# Side-chain changes in a minibinder designed against catechol 2,3-dioxygenase

The target is catechol 2,3-dioxygenase from Actinomycetes.

Target sequence: MNADRVNADRVNAEPMSGEPMSAEQRNGAGMRLHHVQVSCPPGGEDPARAFYGGVLGLPEVDKPPALAARGGAWFRSADGQVEVHVGVEADFAPARKAHPAFCVDDIDELAARAASAGFQVSWDELFPGYRRFHTADGNGNRVEILTPVR

Starting binder sequence: MDIIVYPVLYRAKKSGKNAGEWVWYLAIFPGRVKDGEITPLPQKTLYYDDDEVKKLSDEKIVKIAKEALKELGIEVKESDKVIVDKINSNF

Backbone model:
């Protein structure tokens, strides 16, 4: 018996104060990606640091104390918008197709940095509207890097 | 052949032993450029504590990156252009 409450009370609700919402938050599905999880073998943390820290430039952050004993490493951008969790799997094998994709501002700089660091850079033109390349992290996990074409 | 150098300054746990010990890595990634292609060259990584890293200006990092080429035995001809590109850091 709530048909009469559908109207005025909701119309008068004010948006949250203090911080403007971004256009993406106002026009999206009401969600955002919090993090991606990838795996590494036991001892694969250092190869992961070389890629996510050294090539992608993502700072490593502490894991919660309850999770620290499991090994692995977490990486989070300074603005908090990109977060990668690397977890240890005893029988690790990289997936053939499953991979994260990172949208970047300067794809040419990142491709050059990855190549200079010895990681492969495999460009293709199969995704209309984007420039992209595939690479692999320090443990062989497939990673996609892309930017919108303008 | 021209050389492009990518210095990356990032905070991570120490390699090999990381019992909660943080360090700043300055990773130097040089590459030779030919026809738009980059061939990786030998790398160098330097380590800094929090106090030391505060003393690293962009100018010092560029200097360190260029000295790394000499220390790594990378040949630089007078006709070669050496570019130290954008420094990625997270202070």

All structures and outcomes here are computational predictions, and none has been measured in the laboratory.

## 1. Valine in place of Tyr10

The starting design serves as the first reference, the design against which a change is judged. Its Tyr10, on the first strand, lies against Gly53 and Gly54 of a target helix. In the mutant with valine here, predicted binding is diminished, and tyrosine stays.

Val10 touches target Pro59 instead of the glycines, while binder Tyr6 gains contact with target Glu109 and binder Tyr25 hydrogen-bonds to the backbone of Gly54. Glycines leave a flat patch on a helix, which a broad ring probably covers better than a short, branched side chain.

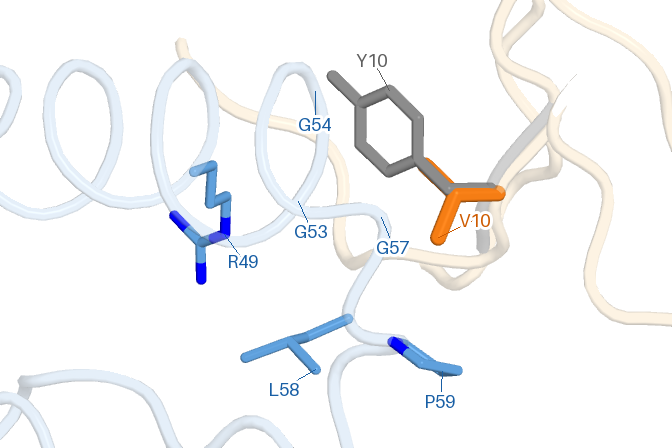
Valine (orange) in place of Tyr10 (gray), with target residues in blue, including Gly53, Gly54 and Pro59. Only one of the repeated predictions is pictured each time, with dashes for its possible hydrogen bonds; the description keeps to bonds found in a majority of the models.

## 2. Phenylalanine in place of Tyr6

Binder Tyr6, also on the first strand, rests on Ala112 and Arg113 of another target helix. When phenylalanine is put here, predicted affinity rises, and this design becomes the reference.

Phe6 keeps both contacts and adds target Glu109 and Ser116. Without a hydroxyl that needs water or a hydrogen-bond partner, the ring may settle more closely against the helix.

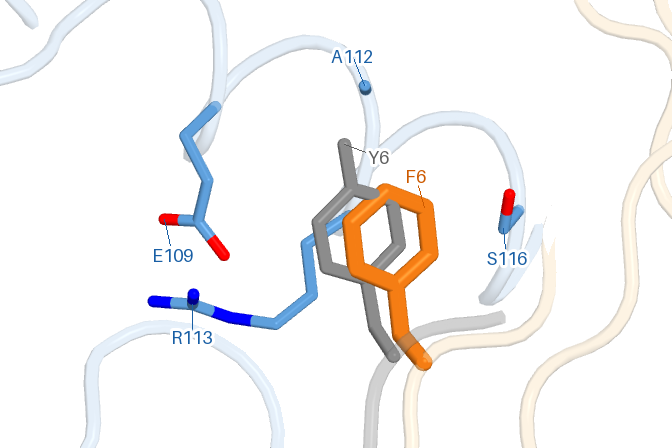
Phenylalanine in place of Tyr6, with target Glu109, Ala112, Arg113 and Ser116.

## 3. Tyrosine in place of Val8

Binder Val8 sits midway between positions 6 and 10, touching target Gly54 and Arg113. The tyrosine variant's computed affinity appears far lower than that of the reference, so valine is retained.

The variant cannot be placed reliably on the target, leaving its contacts unknown. Plausibly, the space between the two target helices is too small for a ring.

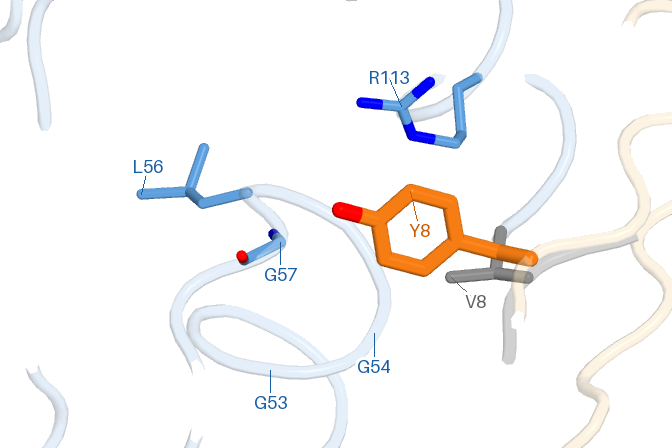
Tyrosine in place of Val8, with target Gly53, Gly54, Leu56, Gly57 and Arg113.

## 4. Phenylalanine in place of Val8

The same valine, with its contacts to target Gly54 and Arg113, now gives way to a ring without a hydroxyl. The prediction places this variant far below the reference, and it is discarded.

Again no trustworthy arrangement emerges. Since both rings fare badly, bulk is a likelier cause than the polarity of tyrosine.

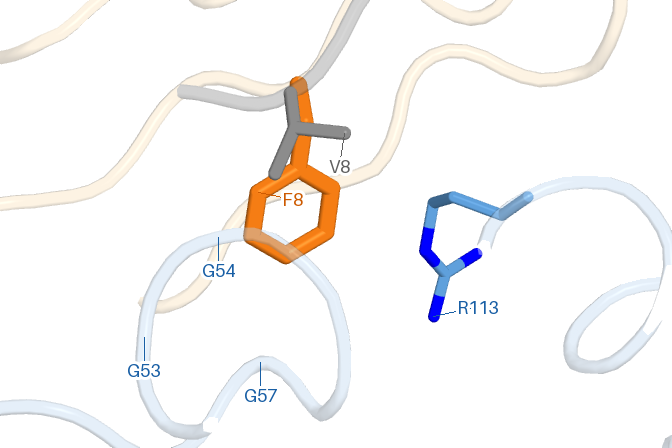
Phenylalanine in place of Val8, with target Gly53, Gly54, Gly57 and Arg113.

## 5. Arginine in place of Ala12

Ala12, on the binder's first strand, nestles against target Arg49 and Glu60. The change to arginine is predicted to hurt binding severely and is not kept.

Arg12 forms a salt bridge with target Asp46, but also presses against the positively charged Arg49. Two backbone hydrogen bonds disappear, from binder Arg11 to target Glu60 and from binder Lys13 to target Arg49. Bulk and repulsion probably dislodge the strand, at a cost the salt bridge cannot repay.

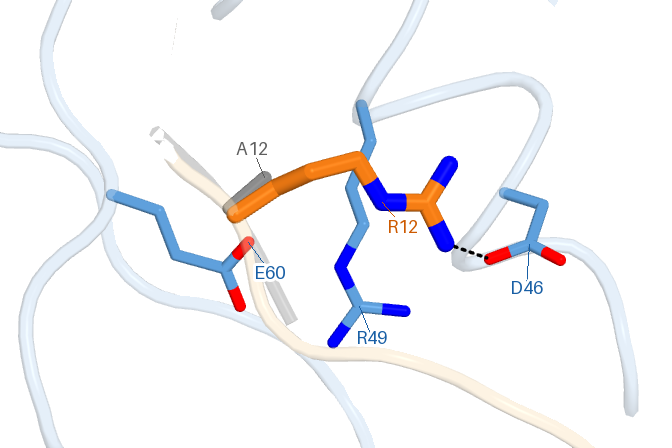
Arginine in place of Ala12, with target Asp46, Arg49 and Glu60.

## 6. Arginine in place of Lys13

Binder Lys13 makes backbone hydrogen bonds with target Arg49 and Glu60, lies along Glu60 and forms a salt bridge with Asp62. In the arginine mutant, modelled binding is essentially preserved, and the reference stands.

Arg13 keeps the Glu60 and Asp62 interactions. It touches Arg49 without the hydrogen bond, while binder Gly16 gains a backbone hydrogen bond to target Asp46. Either long, positive side chain seems to serve.

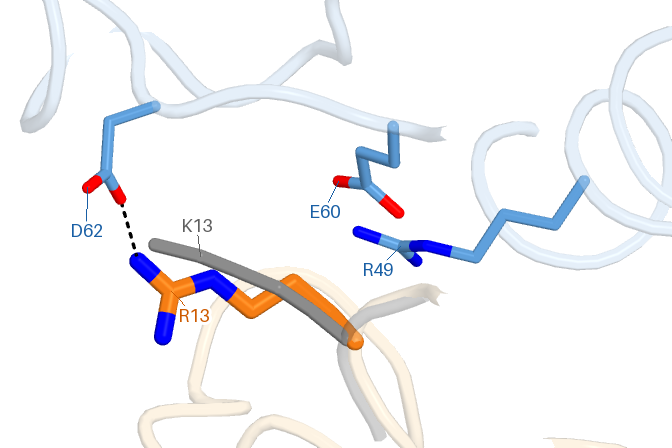
Arginine in place of Lys13, with target Arg49, Glu60 and Asp62.

## 7. Lysine in place of Asn90

Asn90, in the binder's terminal loop, touches target Pro59. With lysine put in its place, predicted affinity roughly holds, and the reference is unchanged.

Lys90 finds no lasting partner on the target, which suggests that the original contact contributes little.

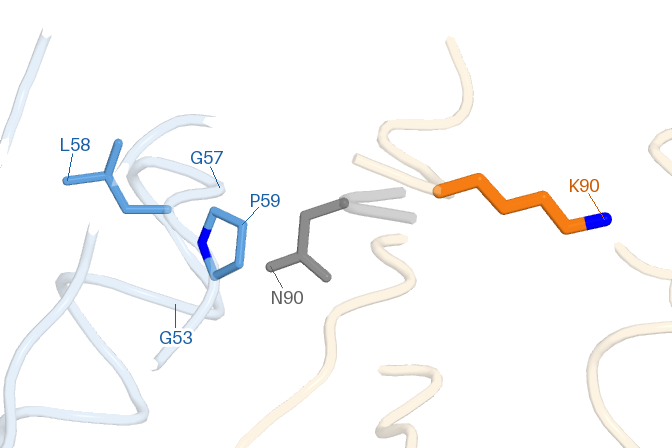
Lysine in place of Asn90, with target Gly53, Gly57, Leu58 and Pro59.

## 8. Aspartate in place of Phe6

Binder Phe6 covers target Glu109, Ala112, Arg113 and Ser116. The aspartate variant's expected affinity is lower than that of the reference, so the ring remains.

Asp6 touches only Glu109, bringing two negative charges together. Binder Ala12 also loses contact with target Arg49, and binder Asp85 is no longer close to Glu109. Lost nonpolar coverage and the new repulsion probably both contribute.

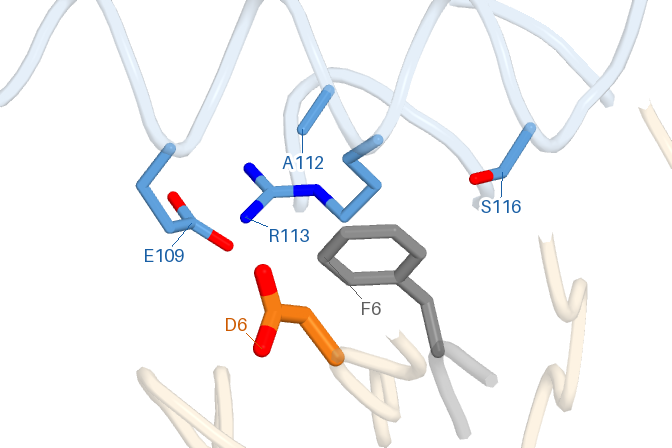
Aspartate in place of Phe6, with target Glu109, Ala112, Arg113 and Ser116.

## 9. Arginine in place of Tyr25

Tyr25, on the binder's second strand, has no consistent contact with the target. The calculation ranks the arginine variant above the reference, and the change is carried forward alongside Phe6.

Arg25 forms a salt bridge with target Asp46, although it also approaches Arg49, and binder Ala12 loses contact with target Glu60. Arginine at position 12 meets the same two charges. The difference may be that position 25 reaches Asp46 without breaking the first strand's backbone hydrogen bonds.

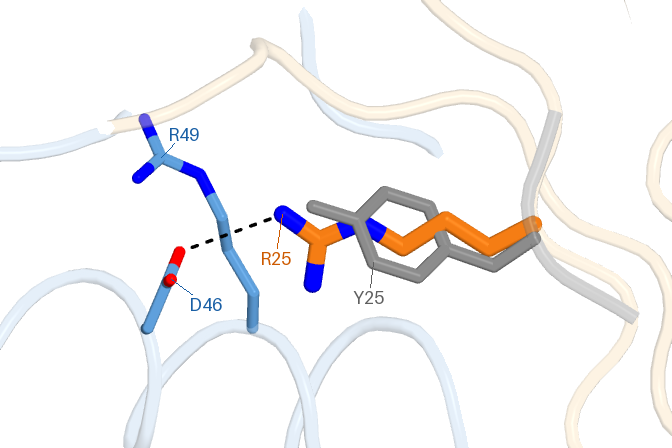
Arginine in place of Tyr25, with target Asp46 and Arg49.

## 10. Phenylalanine in place of Tyr10

This change removes the hydroxyl from binder Tyr10, which lies over target Gly53 and Gly54. The mutant's predicted binding is about the same, and the reference keeps tyrosine.

Phe10 covers both glycines as before. Together with the valine result, this points to the ring as the useful feature.

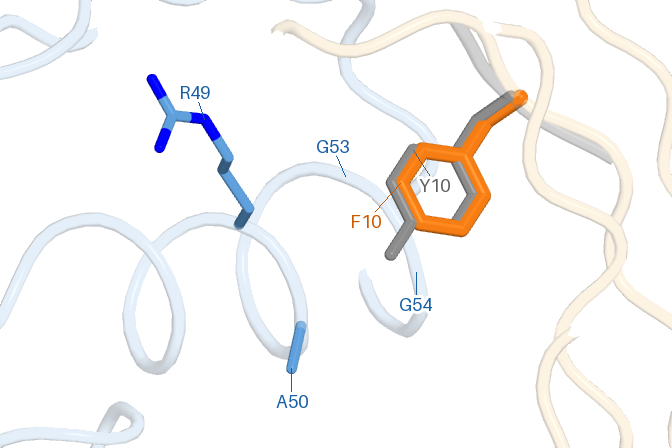
Phenylalanine in place of Tyr10, with target Arg49, Ala50, Gly53 and Gly54.

## 11. Methionine in place of Phe6

In the current reference, binder Phe6 rests on target Ala112, Arg113 and Ser116. When methionine is introduced, computed affinity falls sharply, and the change is dropped.

The modelled complex is too uncertain to yield contacts. A flexible chain may be a poor substitute for a rigid, flat ring, though this does not explain why the loss exceeds that seen with aspartate.

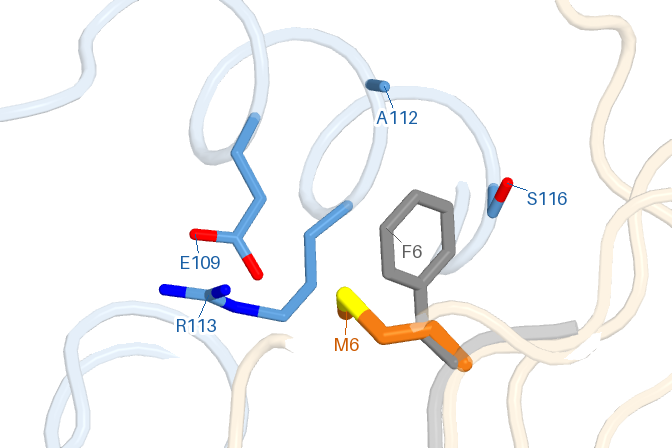
Methionine in place of Phe6, overlaid on the earlier design's pose, with target Glu109, Ala112, Arg113 and Ser116.

## 12. Lysine in place of Arg25

Binder Arg25 pairs with target Asp46, close to Arg49. The lysine variant's predicted affinity appears far lower than that of the reference, and arginine stays.

No dependable binding geometry is found. Positive charge alone seems insufficient, perhaps because lysine lacks arginine's reach and paired hydrogen bonds. The size of the loss remains unexplained, since the earlier designs tolerate tyrosine here.

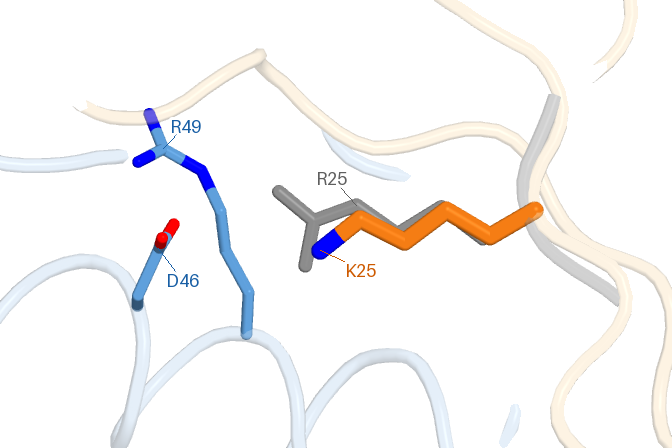
Lysine in place of Arg25, overlaid on the earlier design's pose, with target Asp46 and Arg49.

## 13. Isoleucine in place of Pro7

Pro7 lies between Phe6 and Val8 on the binder's first strand and does not persistently touch the target. The change to isoleucine is predicted to help binding greatly, and it joins Phe6 and Arg25 in the reference.

Ile7 has no stable target contact either, but other residues adjust. Binder Phe6 regains target Glu109, and binder Ile87 meets target Gly57. Binder Asp85 trades its unfavorable proximity to Glu109 for a salt bridge with target Arg113, while binder Asn88 loses a hydrogen bond to Glu109. Proline lacks the backbone hydrogen used in strand pairing, whereas isoleucine favors strands, so a more regular sheet may underlie the gain.

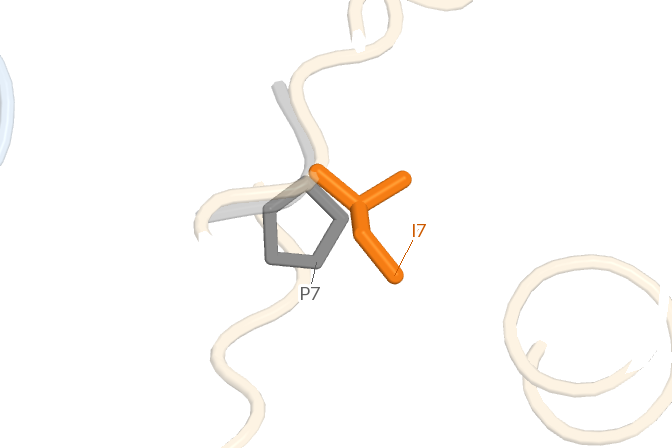
Isoleucine in place of Pro7, with no target residue near enough to be drawn.

## 14. Histidine in place of Lys14

Lys14, further along the same binder strand, only grazes target Arg49. The prediction puts the histidine variant about level with the reference, which is retained.

His14 brushes Arg49 just as lightly, so the position is probably peripheral to the interface.

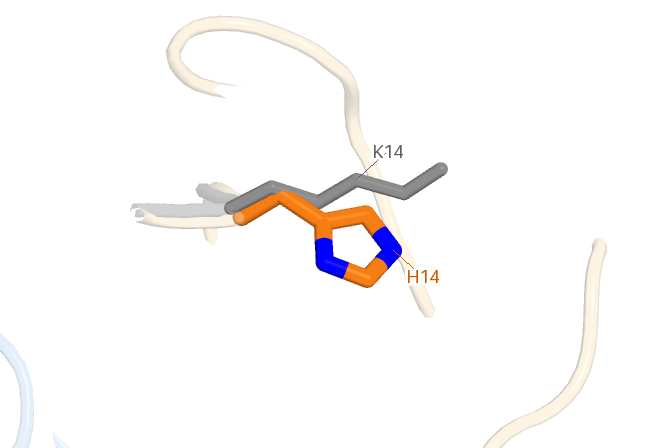
Histidine in place of Lys14, with no target residue near enough to be drawn.

## 15. Glutamate in place of Asn88

Asn88, in the binder's terminal loop, now leans on target Pro59. The change to glutamate is roughly neutral for modelled binding and is not adopted.

Glu88 touches target Ala78 instead. As at position 90, the loop seems able to give up a contact at little cost.

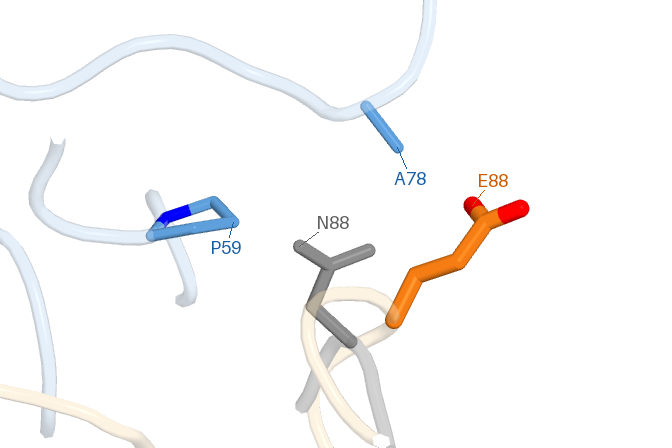
Glutamate in place of Asn88, with target Pro59 and Ala78.

## 16. Alanine in place of Pro40

Pro40, on the binder's third strand, sits against target Ser116 and Gly118. In the alanine mutant, predicted binding is largely preserved, and the reference stands.

Ala40 keeps only the Ser116 contact, while binder Val8 regains target Arg113. The proline ring appears dispensable, but removing it brings none of the benefit seen at position 7.

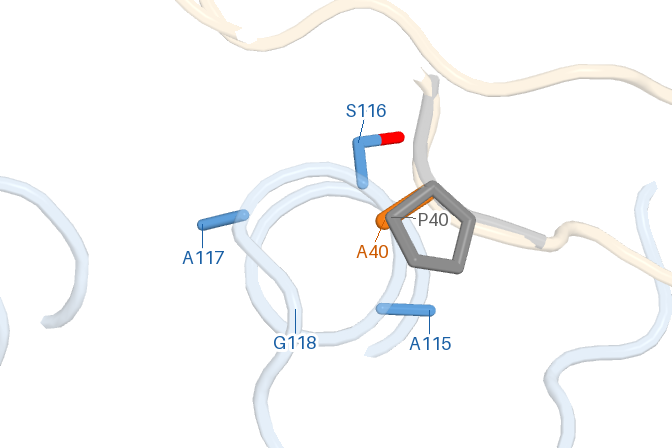
Alanine in place of Pro40, with the old binder overlaid on the new pose beside target Ala115, Ser116, Ala117 and Gly118.

## What the predictions favor

The best design carries phenylalanine in place of Tyr6, isoleucine in place of Pro7 and arginine in place of Tyr25. Its interface is modelled with confidence, and its predicted binding is far better than that of the starting design.

Final binder sequence: MDIIVFIVLYRAKKSGKNAGEWVWRLAIFPGRVKDGEITPLPQKTLYYDDDEVKKLSDEKIVKIAKEALKELGIEVKESDKVIVDKINSNF

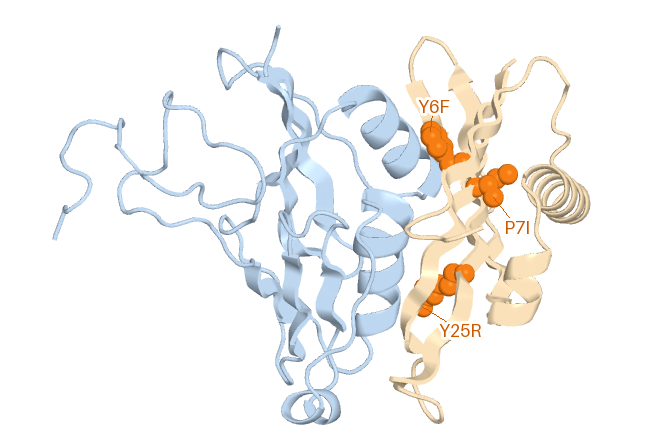
The final complex, with the target pale blue, the binder pale orange and the changed side chains as orange spheres.

The predictions favor a binder sheet that presents closely fitting, largely nonpolar side chains to two target helices. Phenylalanine at position 6 covers the helix running from Glu109 to Ser116, a compact valine at 8 meets Gly54, and tyrosine or phenylalanine at 10 lies over Gly53 and Gly54. Isoleucine at 7 appears to support this row indirectly. Binder Phe29 and Ile38 extend the contact surface, and Trp22 covers target Glu60 to Asp62, although these three are untested.

Among the polar contacts, the predictions favor arginine at 25 for target Asp46 and lysine or arginine at 13 for target Asp62. A small residue at 12 seems to protect the neighboring backbone hydrogen bonds, and in the best design binder Asp85 pairs with target Arg113. Binder positions 14, 40, 88 and 90 each tolerate the one change tried.

The predictions argue against rings at 8, arginine at 12, lysine at 25, proline at 7, and giving up the aromatic side chain at 6 or 10.